Scientist: The target is a DUF4367 domain-containing protein: MVRLLNFAGVRIEQGHPTPARSPQPLPSLRSAALDEARRLAHFRIGVPAQLGVPDDVQLADPGPDGAPRVVSLLYRARAVRLDEFDGQLDWAYLKTQPAPDFQWVQIHDGSGMWLPTAHSVTYVDRQGQPHTETARLAGPTLIWTDGMVTYRLEGFSTLDQAISVALSVG

The starting minibinder is: SVDPKYFMNIRAYRKLFEELKALVLRKVKGDSPDDKLALATIEEMEKIFDDIENNGLEVDVKIQEKLYDSLNVLFRFIVQ

Structure prediction before any mutation:
């Protein structure tokens, strides 16, 4: 007998663990204008041309000079989210047992990963400290890097849609 | 198995390998079966890349699948 549960747009079959409590925001999370974000960030903020102007831009985990470690572009009432991290790909975000299903991909000259199913994600800061209070359940996700910035795209159910958006980031 | 249209090029496989290798070496202690498998996988991948770069090994579908599967072994070790 199968019971289907809908929870925040996720379907959970009976016998699967229920999602944890609502997560805390990333450290020092705040909204900003895109121009302000570009002035503060020490990396080039990419905007996917396919999605255009984001509904909201959020900055998180600033350094002593105010530069954000993370810039998030939110679209479609937060149903689509692009996170941009200052630095190389940090695979430590994936703290699940067993490891989630995934597929390696290439975005331009960079390597990436497609996570086709729901998974747990926790923020890990520059010092390598996990912020366990930020842990949340995420839907299908594309993660990639250009060698300087790590990108995490949520909100698309197919790899082809996610790749199309990722390739449009400029 | 992975649809071939999503295979990475050999330079992307090499770059991803170097990133995952660094993480494996930071985590490994050297004593467990999982540690030994991860280290052996690194050695095997280094030989494959050396053969491609220096010994004329052609990169066909079988080599691509082997690199792909080996990257999976390293990644699963890292996230455990």
């Amino acid at each position: 007998m199968v019971r289907l549960l809908n929870f925040a747009g996720v379907r959970i079959e009976q016998g699967h663990p229920t999602p944890a409590r609502s997560p805390q925001p990333l450290p020092s999370l705040r909204s900003a204008a895109l121009d302000e974000a570009r002035r503060l960030a020490h990396f080039r903020i990419g905007v996917p041309a396919q999605l255009g102007v984001p509904d909201d831009v959020q900055l998180a985990d600033p350094g002593p000079d105010g530069a954000p470690r993370v810039v998030s572009l939110l679209y479609r009432a937060r149903a689509v989210r692009l996170d941009e991290f200052d630095g190389q790909l940090d695979w430590a975000y994936l703290k699940t047992q067993p490891a989630p299903d995934f597929q390696w991909v290439q975005i331009h000259d960079g390597s990436g990963m497609w996570l086709p199913t729901a998974h747990s994600v926790t923020y890990v800061d520059r010092q390598g400290q996990p912020h366990t209070e930020t842990a949340r359940l995420a839907g299908p996700t594309l993660i990639w890097t250009d060698g300087m910035v790590t990108y995490r795209l949520e909100g698309f159910s197919t790899l082809d849609q996610a790749i199309s958006v990722a390739l449009s980031v400029g | 198995s992975v649809d071939p249209k999503y295979f990475m090029n050999i330079r992307a496989y090499r770059k991803l390998f170097e990133e995952l290798k660094a993480l494996v070496l930071r985590k490994v202690k050297g004593d467990s079966p999982d540690d030994k498998l991860a280290l052996a996988t690194i050695e095997e991948m280094e030989k494959i890349f050396d053969d491609i770069e220096n010994n004329g090994l052609e990169v066909d579908v079988k080599i691509q699948e082997k690199l792909y599967d080996s990257l999976n072994v390293l990644f699963r070790f890292i996230v455990q």

All structures and binding outcomes here are computed, not measured.

The first variant is M8W/L16V. In the binder, loop residue M8 rests against target V105 and Q106, and L16 in helix 1 against W91 and W104. Does it gain or lose affinity?

Colleague: It loses a great deal of predicted affinity, and no reliable binding position emerges. Tryptophan may crowd the target strand or valine may leave a gap, but the pair doesn't separate these effects.

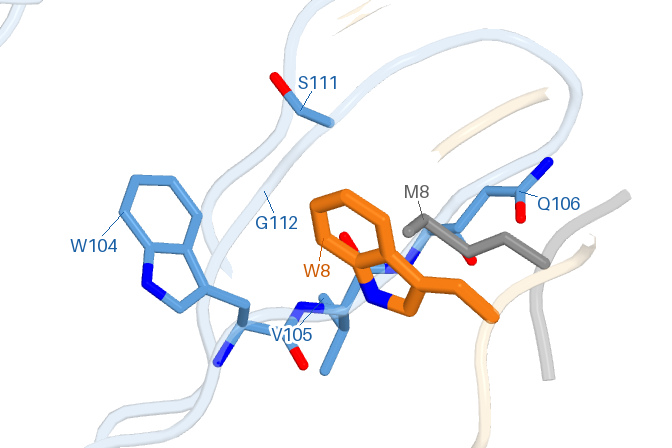
M8W, with the old side chain gray, the new one orange, and target W104, V105, Q106 and S111 blue. In every panel, a dashed line is a polar contact in that particular model; the text counts only contacts that most of the models share.

Scientist: Binder A12 in helix 1 touches target Q106, while F75 in helix 3 nestles among W91, F102, W104 and M113. Does binding survive A12E/F75A intact?

Colleague: No, predicted binding weakens sharply, leaving no trustworthy complex. Alanine probably leaves that hydrophobic cluster unfilled, though the new charge could also hurt.

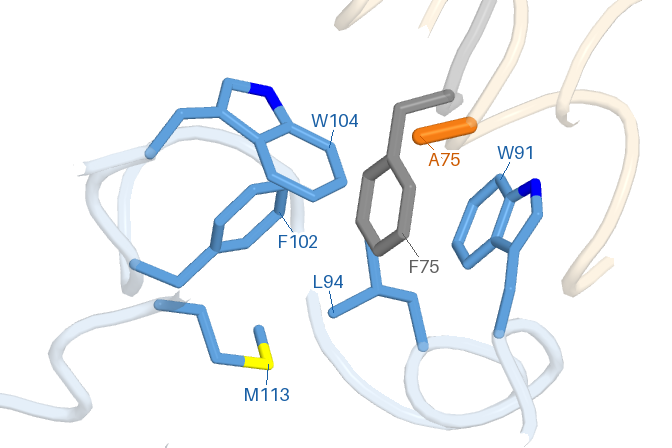
F75A with target W91, F102, W104 and M113.

Scientist: Binder K15 in helix 1 has no lasting target contact, and L71 in helix 3 leans on target W104. How's binding affected by K15F/L71M?

Colleague: Negatively, in the prediction. F15 finds no steady partner and M71 still meets W104, so the contacts don't explain the loss.

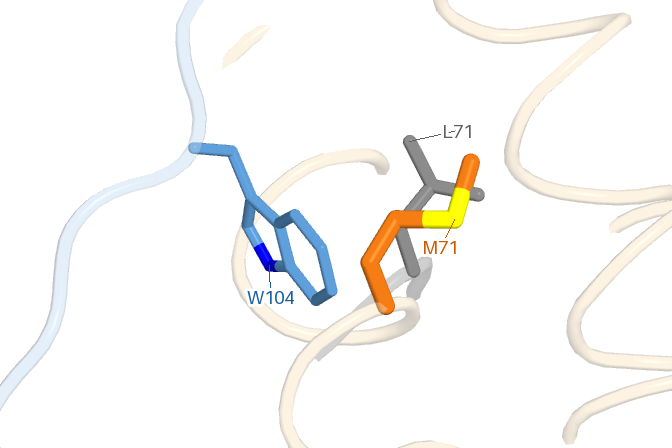
L71M beside target W104.

Scientist: Binder Y68 in helix 3 lies against target W104 and hydrogen-bonds to its backbone, while F75 fills the hydrophobic cluster. Does Y68K/F75R gain or lose affinity?

Colleague: Modelled affinity falls steeply, and the binder can't be placed with confidence. Two positive charges probably suit this greasy surface poorly.

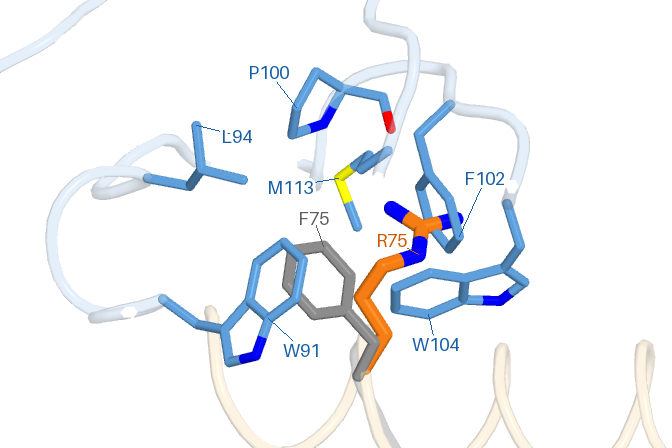
F75R overlaid on the earlier pose, with target W91, F102, W104 and M113.

Scientist: Binder L16 touches both target tryptophans, W91 and W104. Does binding survive L16F alone?

Colleague: No, it is predicted to be far weaker, with no dependable arrangement. Phenylalanine is still hydrophobic, so its larger, rigid ring is the likely problem.

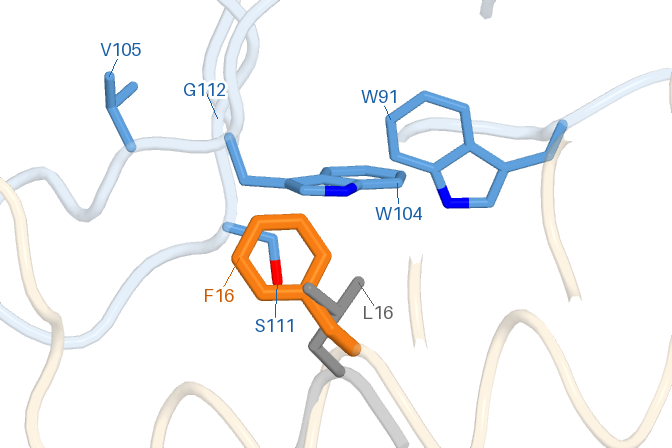
L16F with target W91, W104 and S111.

Scientist: And how's binding affected by L16Q, beside those same tryptophans?

Colleague: Very negatively, with no convincing modelled complex. Glutamine is close to leucine in size but polar, so this position seems to need both the right shape and a nonpolar surface.

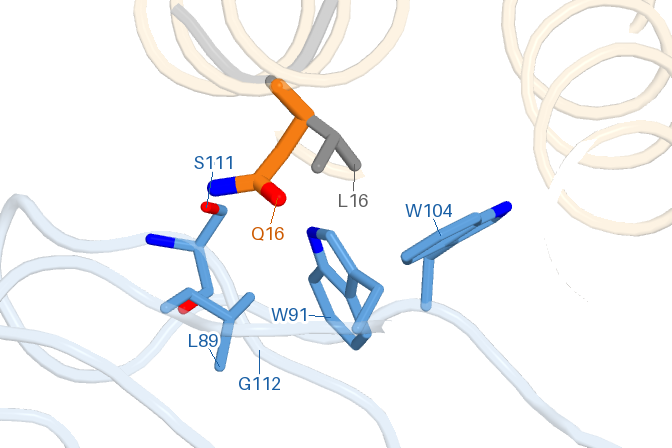
L16Q overlaid on the earlier pose, with target L89, W91 and W104.

Scientist: Binder loop residue Y6 touches target L159, D160 and I163, hydrogen-bonding to D160. Does Y6L/L16M, which also replaces the leucine by the tryptophans, raise or lower affinity?

Colleague: It lowers predicted affinity greatly, and the binder's placement is uncertain. Leucine can't supply tyrosine's hydrogen bond, but M16 could equally be responsible.

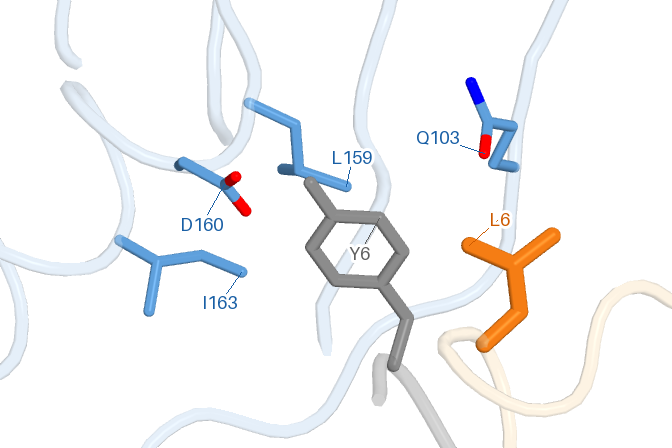
Y6L with target L159, D160 and I163.

Scientist: Y6S/V79F replaces that same tyrosine and binder V79, which touches target A99 from the end of helix 3. Does binding hold up?

Colleague: No, it is expected to weaken severely, again without a credible complex. Serine may be too short to reach the target helix, or phenylalanine too bulky for its spot.

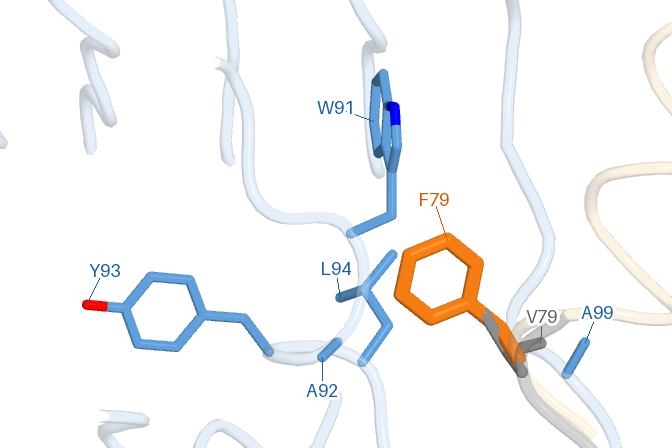
V79F overlaid on the earlier pose, with target W91, L94 and A99.

Scientist: How's binding affected by F75Q alone, in the target's hydrophobic cluster?

Colleague: Negatively, by prediction. Q75 touches target F102 and hydrogen-bonds to W104, but the binder shifts. Its L16, L20 and L23 all leave target W91, and L23 meets target L5. The phenyl ring probably helps seat both helices.

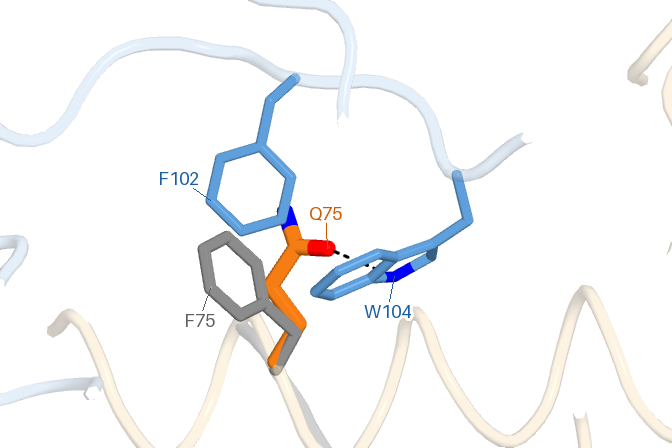
F75Q with target F102 and W104, the old binder overlaid on the new pose.

Scientist: Binder loop residue N9 makes a backbone hydrogen bond to target Q106, and L23 in helix 1 touches W91. Does N9S/L23Y gain or lose affinity?

Colleague: It gains predicted affinity and replaces the start as the working design. S9 keeps the backbone bond and adds a side-chain bond to Q106. Y23 lies against target W91 and A92, hydrogen-bonding to D90 and the W91 backbone, while binder L16 loses touch with W91. The added polar contacts may help, though neither substitution is isolated.

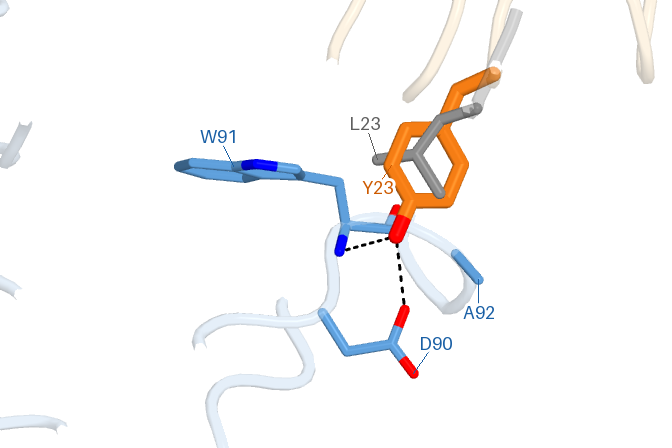
L23Y with target D90, W91 and A92.

Scientist: Y23L/V79T removes that tyrosine and also the valine, which now touches target L94 and shares a backbone hydrogen bond with T96. Does binding survive intact?

Colleague: Yes, predicted binding is about the same, and the working design stays. L23 touches only W91, and T79 has no stable partner. The tyrosine's extra contacts therefore look dispensable, unless threonine somehow compensates.

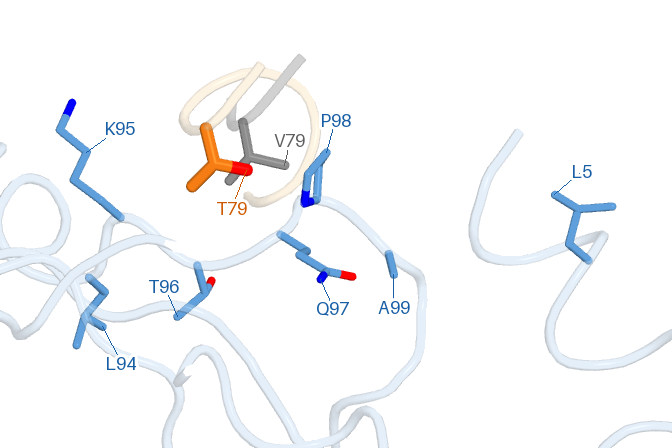
V79T with target L94, T96 and A99.

Scientist: How's binding affected by A12L, where the binder's alanine meets target Q106?

Colleague: It isn't, really, in the prediction, so alanine stays. L12 additionally reaches target G110 and S111, and binder M8 and L16 pick up W104 and W91, respectively. But S9 loses its side-chain bond to Q106 and Y23 its bond to the W91 backbone, perhaps cancelling the extra packing.

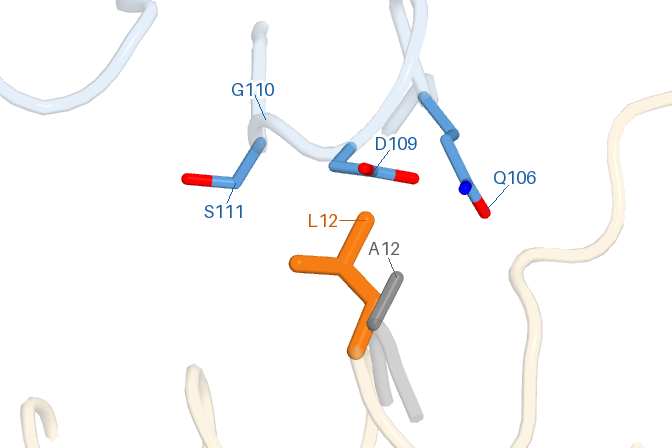
A12L with target Q106, G110 and S111.

Scientist: Binder Y68 still lies against target W104 and bonds to its backbone. Does Y68L gain or lose affinity?

Colleague: It gains modelled affinity and joins the working design. L68 touches W104 without the hydrogen bond, binder L16 regains target W91, and binder I78 meets A92. Y23 and V79 lose their bonds to the target backbone. A smaller residue may let the helices settle better.

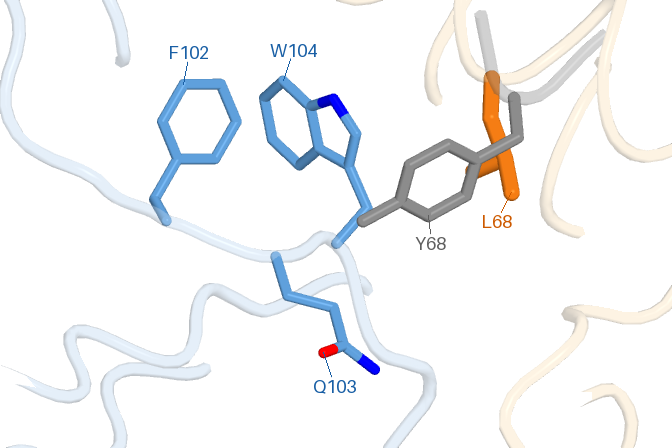
Y68L with target F102, Q103 and W104.

Scientist: Binder E19 in helix 1 hydrogen-bonds to target W91, and L68 now rests on W104. Does binding survive E19Q/L68N intact?

Colleague: Yes, and it is predicted to improve, so both carry forward. Q19 keeps the bond, N68 only grazes W104, and binder M8 gains target S111. A neutral amide may be cheaper to bury beside tryptophan than a charge, but either substitution could be responsible.

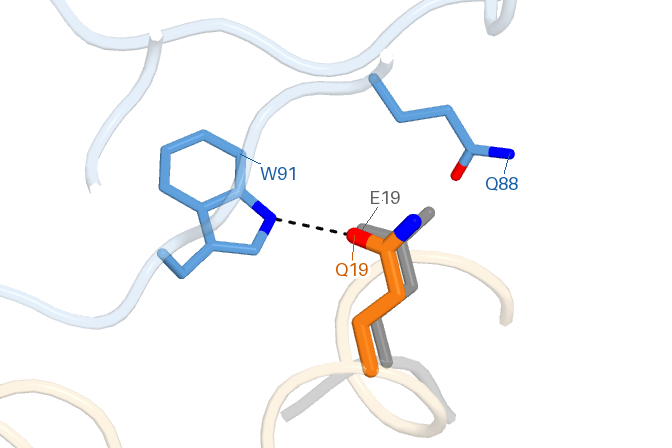
E19Q with target Q88 and W91.

Scientist: How's binding affected by A12V, again at the alanine touching target Q106?

Colleague: Predicted binding hardly changes, so alanine remains. V12 keeps Q106 and adds target D109 and S111. As with leucine, more contact here seems to bring little.

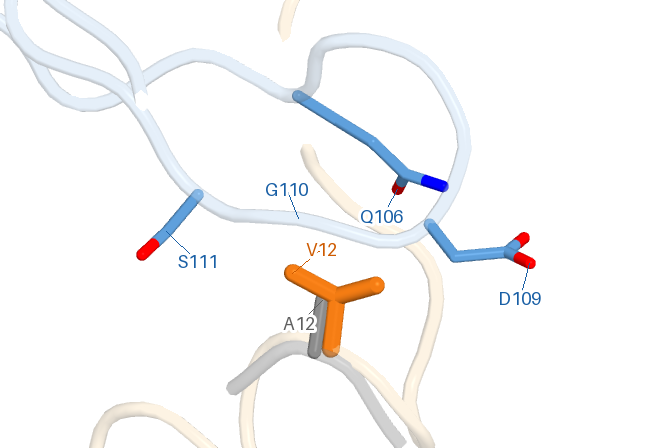
A12V with target Q106, D109 and S111.

Scientist: Binder R11 in helix 1 has no persistent target contact. Does R11K gain or lose affinity?

Colleague: Neither; computed affinity is conserved, and arginine stays. K11 also lacks a partner, though binder F75 picks up target L94. Keeping the charge away from the interface probably disturbs little.

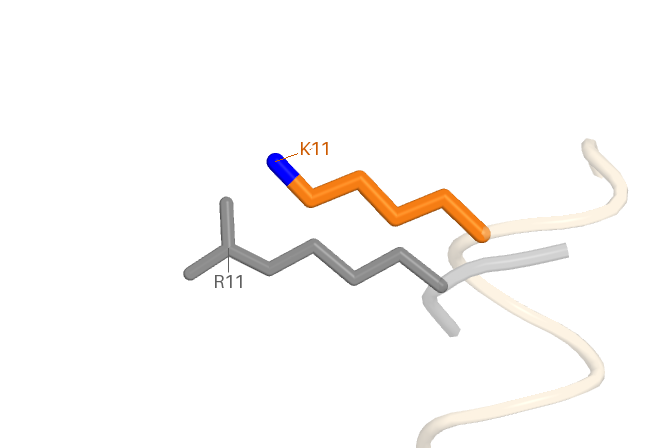
R11K, with no target residue near enough to draw.

Scientist: Binder F75 still sits among target W91, F102, W104 and M113. Does binding survive F75P intact?

Colleague: No, it weakens in the prediction. P75 touches only target L94. Binder L71 trades its packing against W104 for a backbone hydrogen bond, and N72 loses target F102. Proline likely leaves the cluster unfilled and may distort the helix.

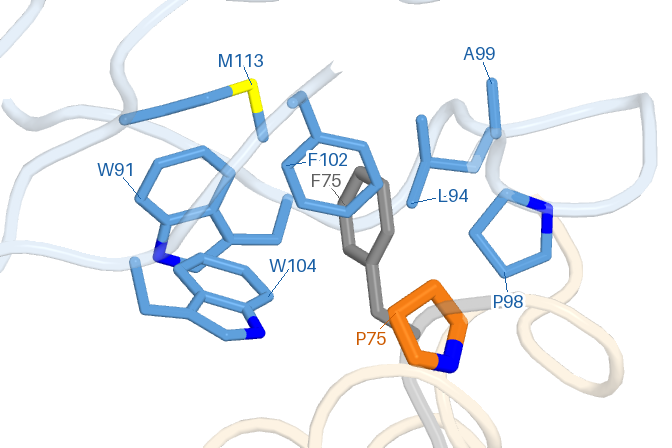
F75P with target W91, L94, F102, W104 and M113.

Scientist: Which design is best overall?

Colleague: The one carrying N9S/E19Q/L23Y/Y68N, which has a confidently modelled interface and is predicted to bind far better than the start: SVDPKYFMSIRAYRKLFEQLKAYVLRKVKGDSPDDKLALATIEEMEKIFDDIENNGLEVDVKIQEKLNDSLNVLFRFIVQ

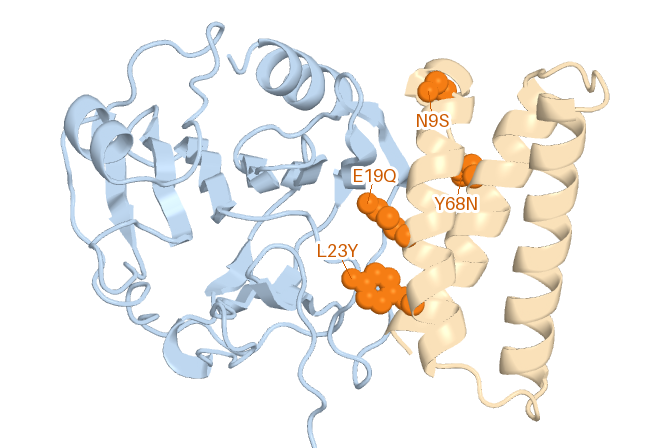
The final complex, with the target pale blue, the binder pale orange and the substituted side chains as orange spheres.

Scientist: What does this target want from a binder?

Colleague: The predictions favor a well-fitted hydrophobic core against target W91 and W104: leucine at binder position 16 and phenylalanine at 75, flanked by L20 and L71. Around it, the best design places neutral hydrogen-bonding groups, with binder S9 reaching target Q106, Q19 reaching W91, Y23 reaching D90 and N72 reaching W104, though their individual worth is unresolved. In the binder's loop, M8 covers the target strand, while Y6 hydrogen-bonds to target D160 and K5 forms a salt bridge with it.

Binder position 68 does better with leucine or, alongside Q19, asparagine than with tyrosine, and 12 accepts alanine, valine or leucine. The predictions argue against a bulky ring or polar side chain at 16, and against giving up the ring at 75.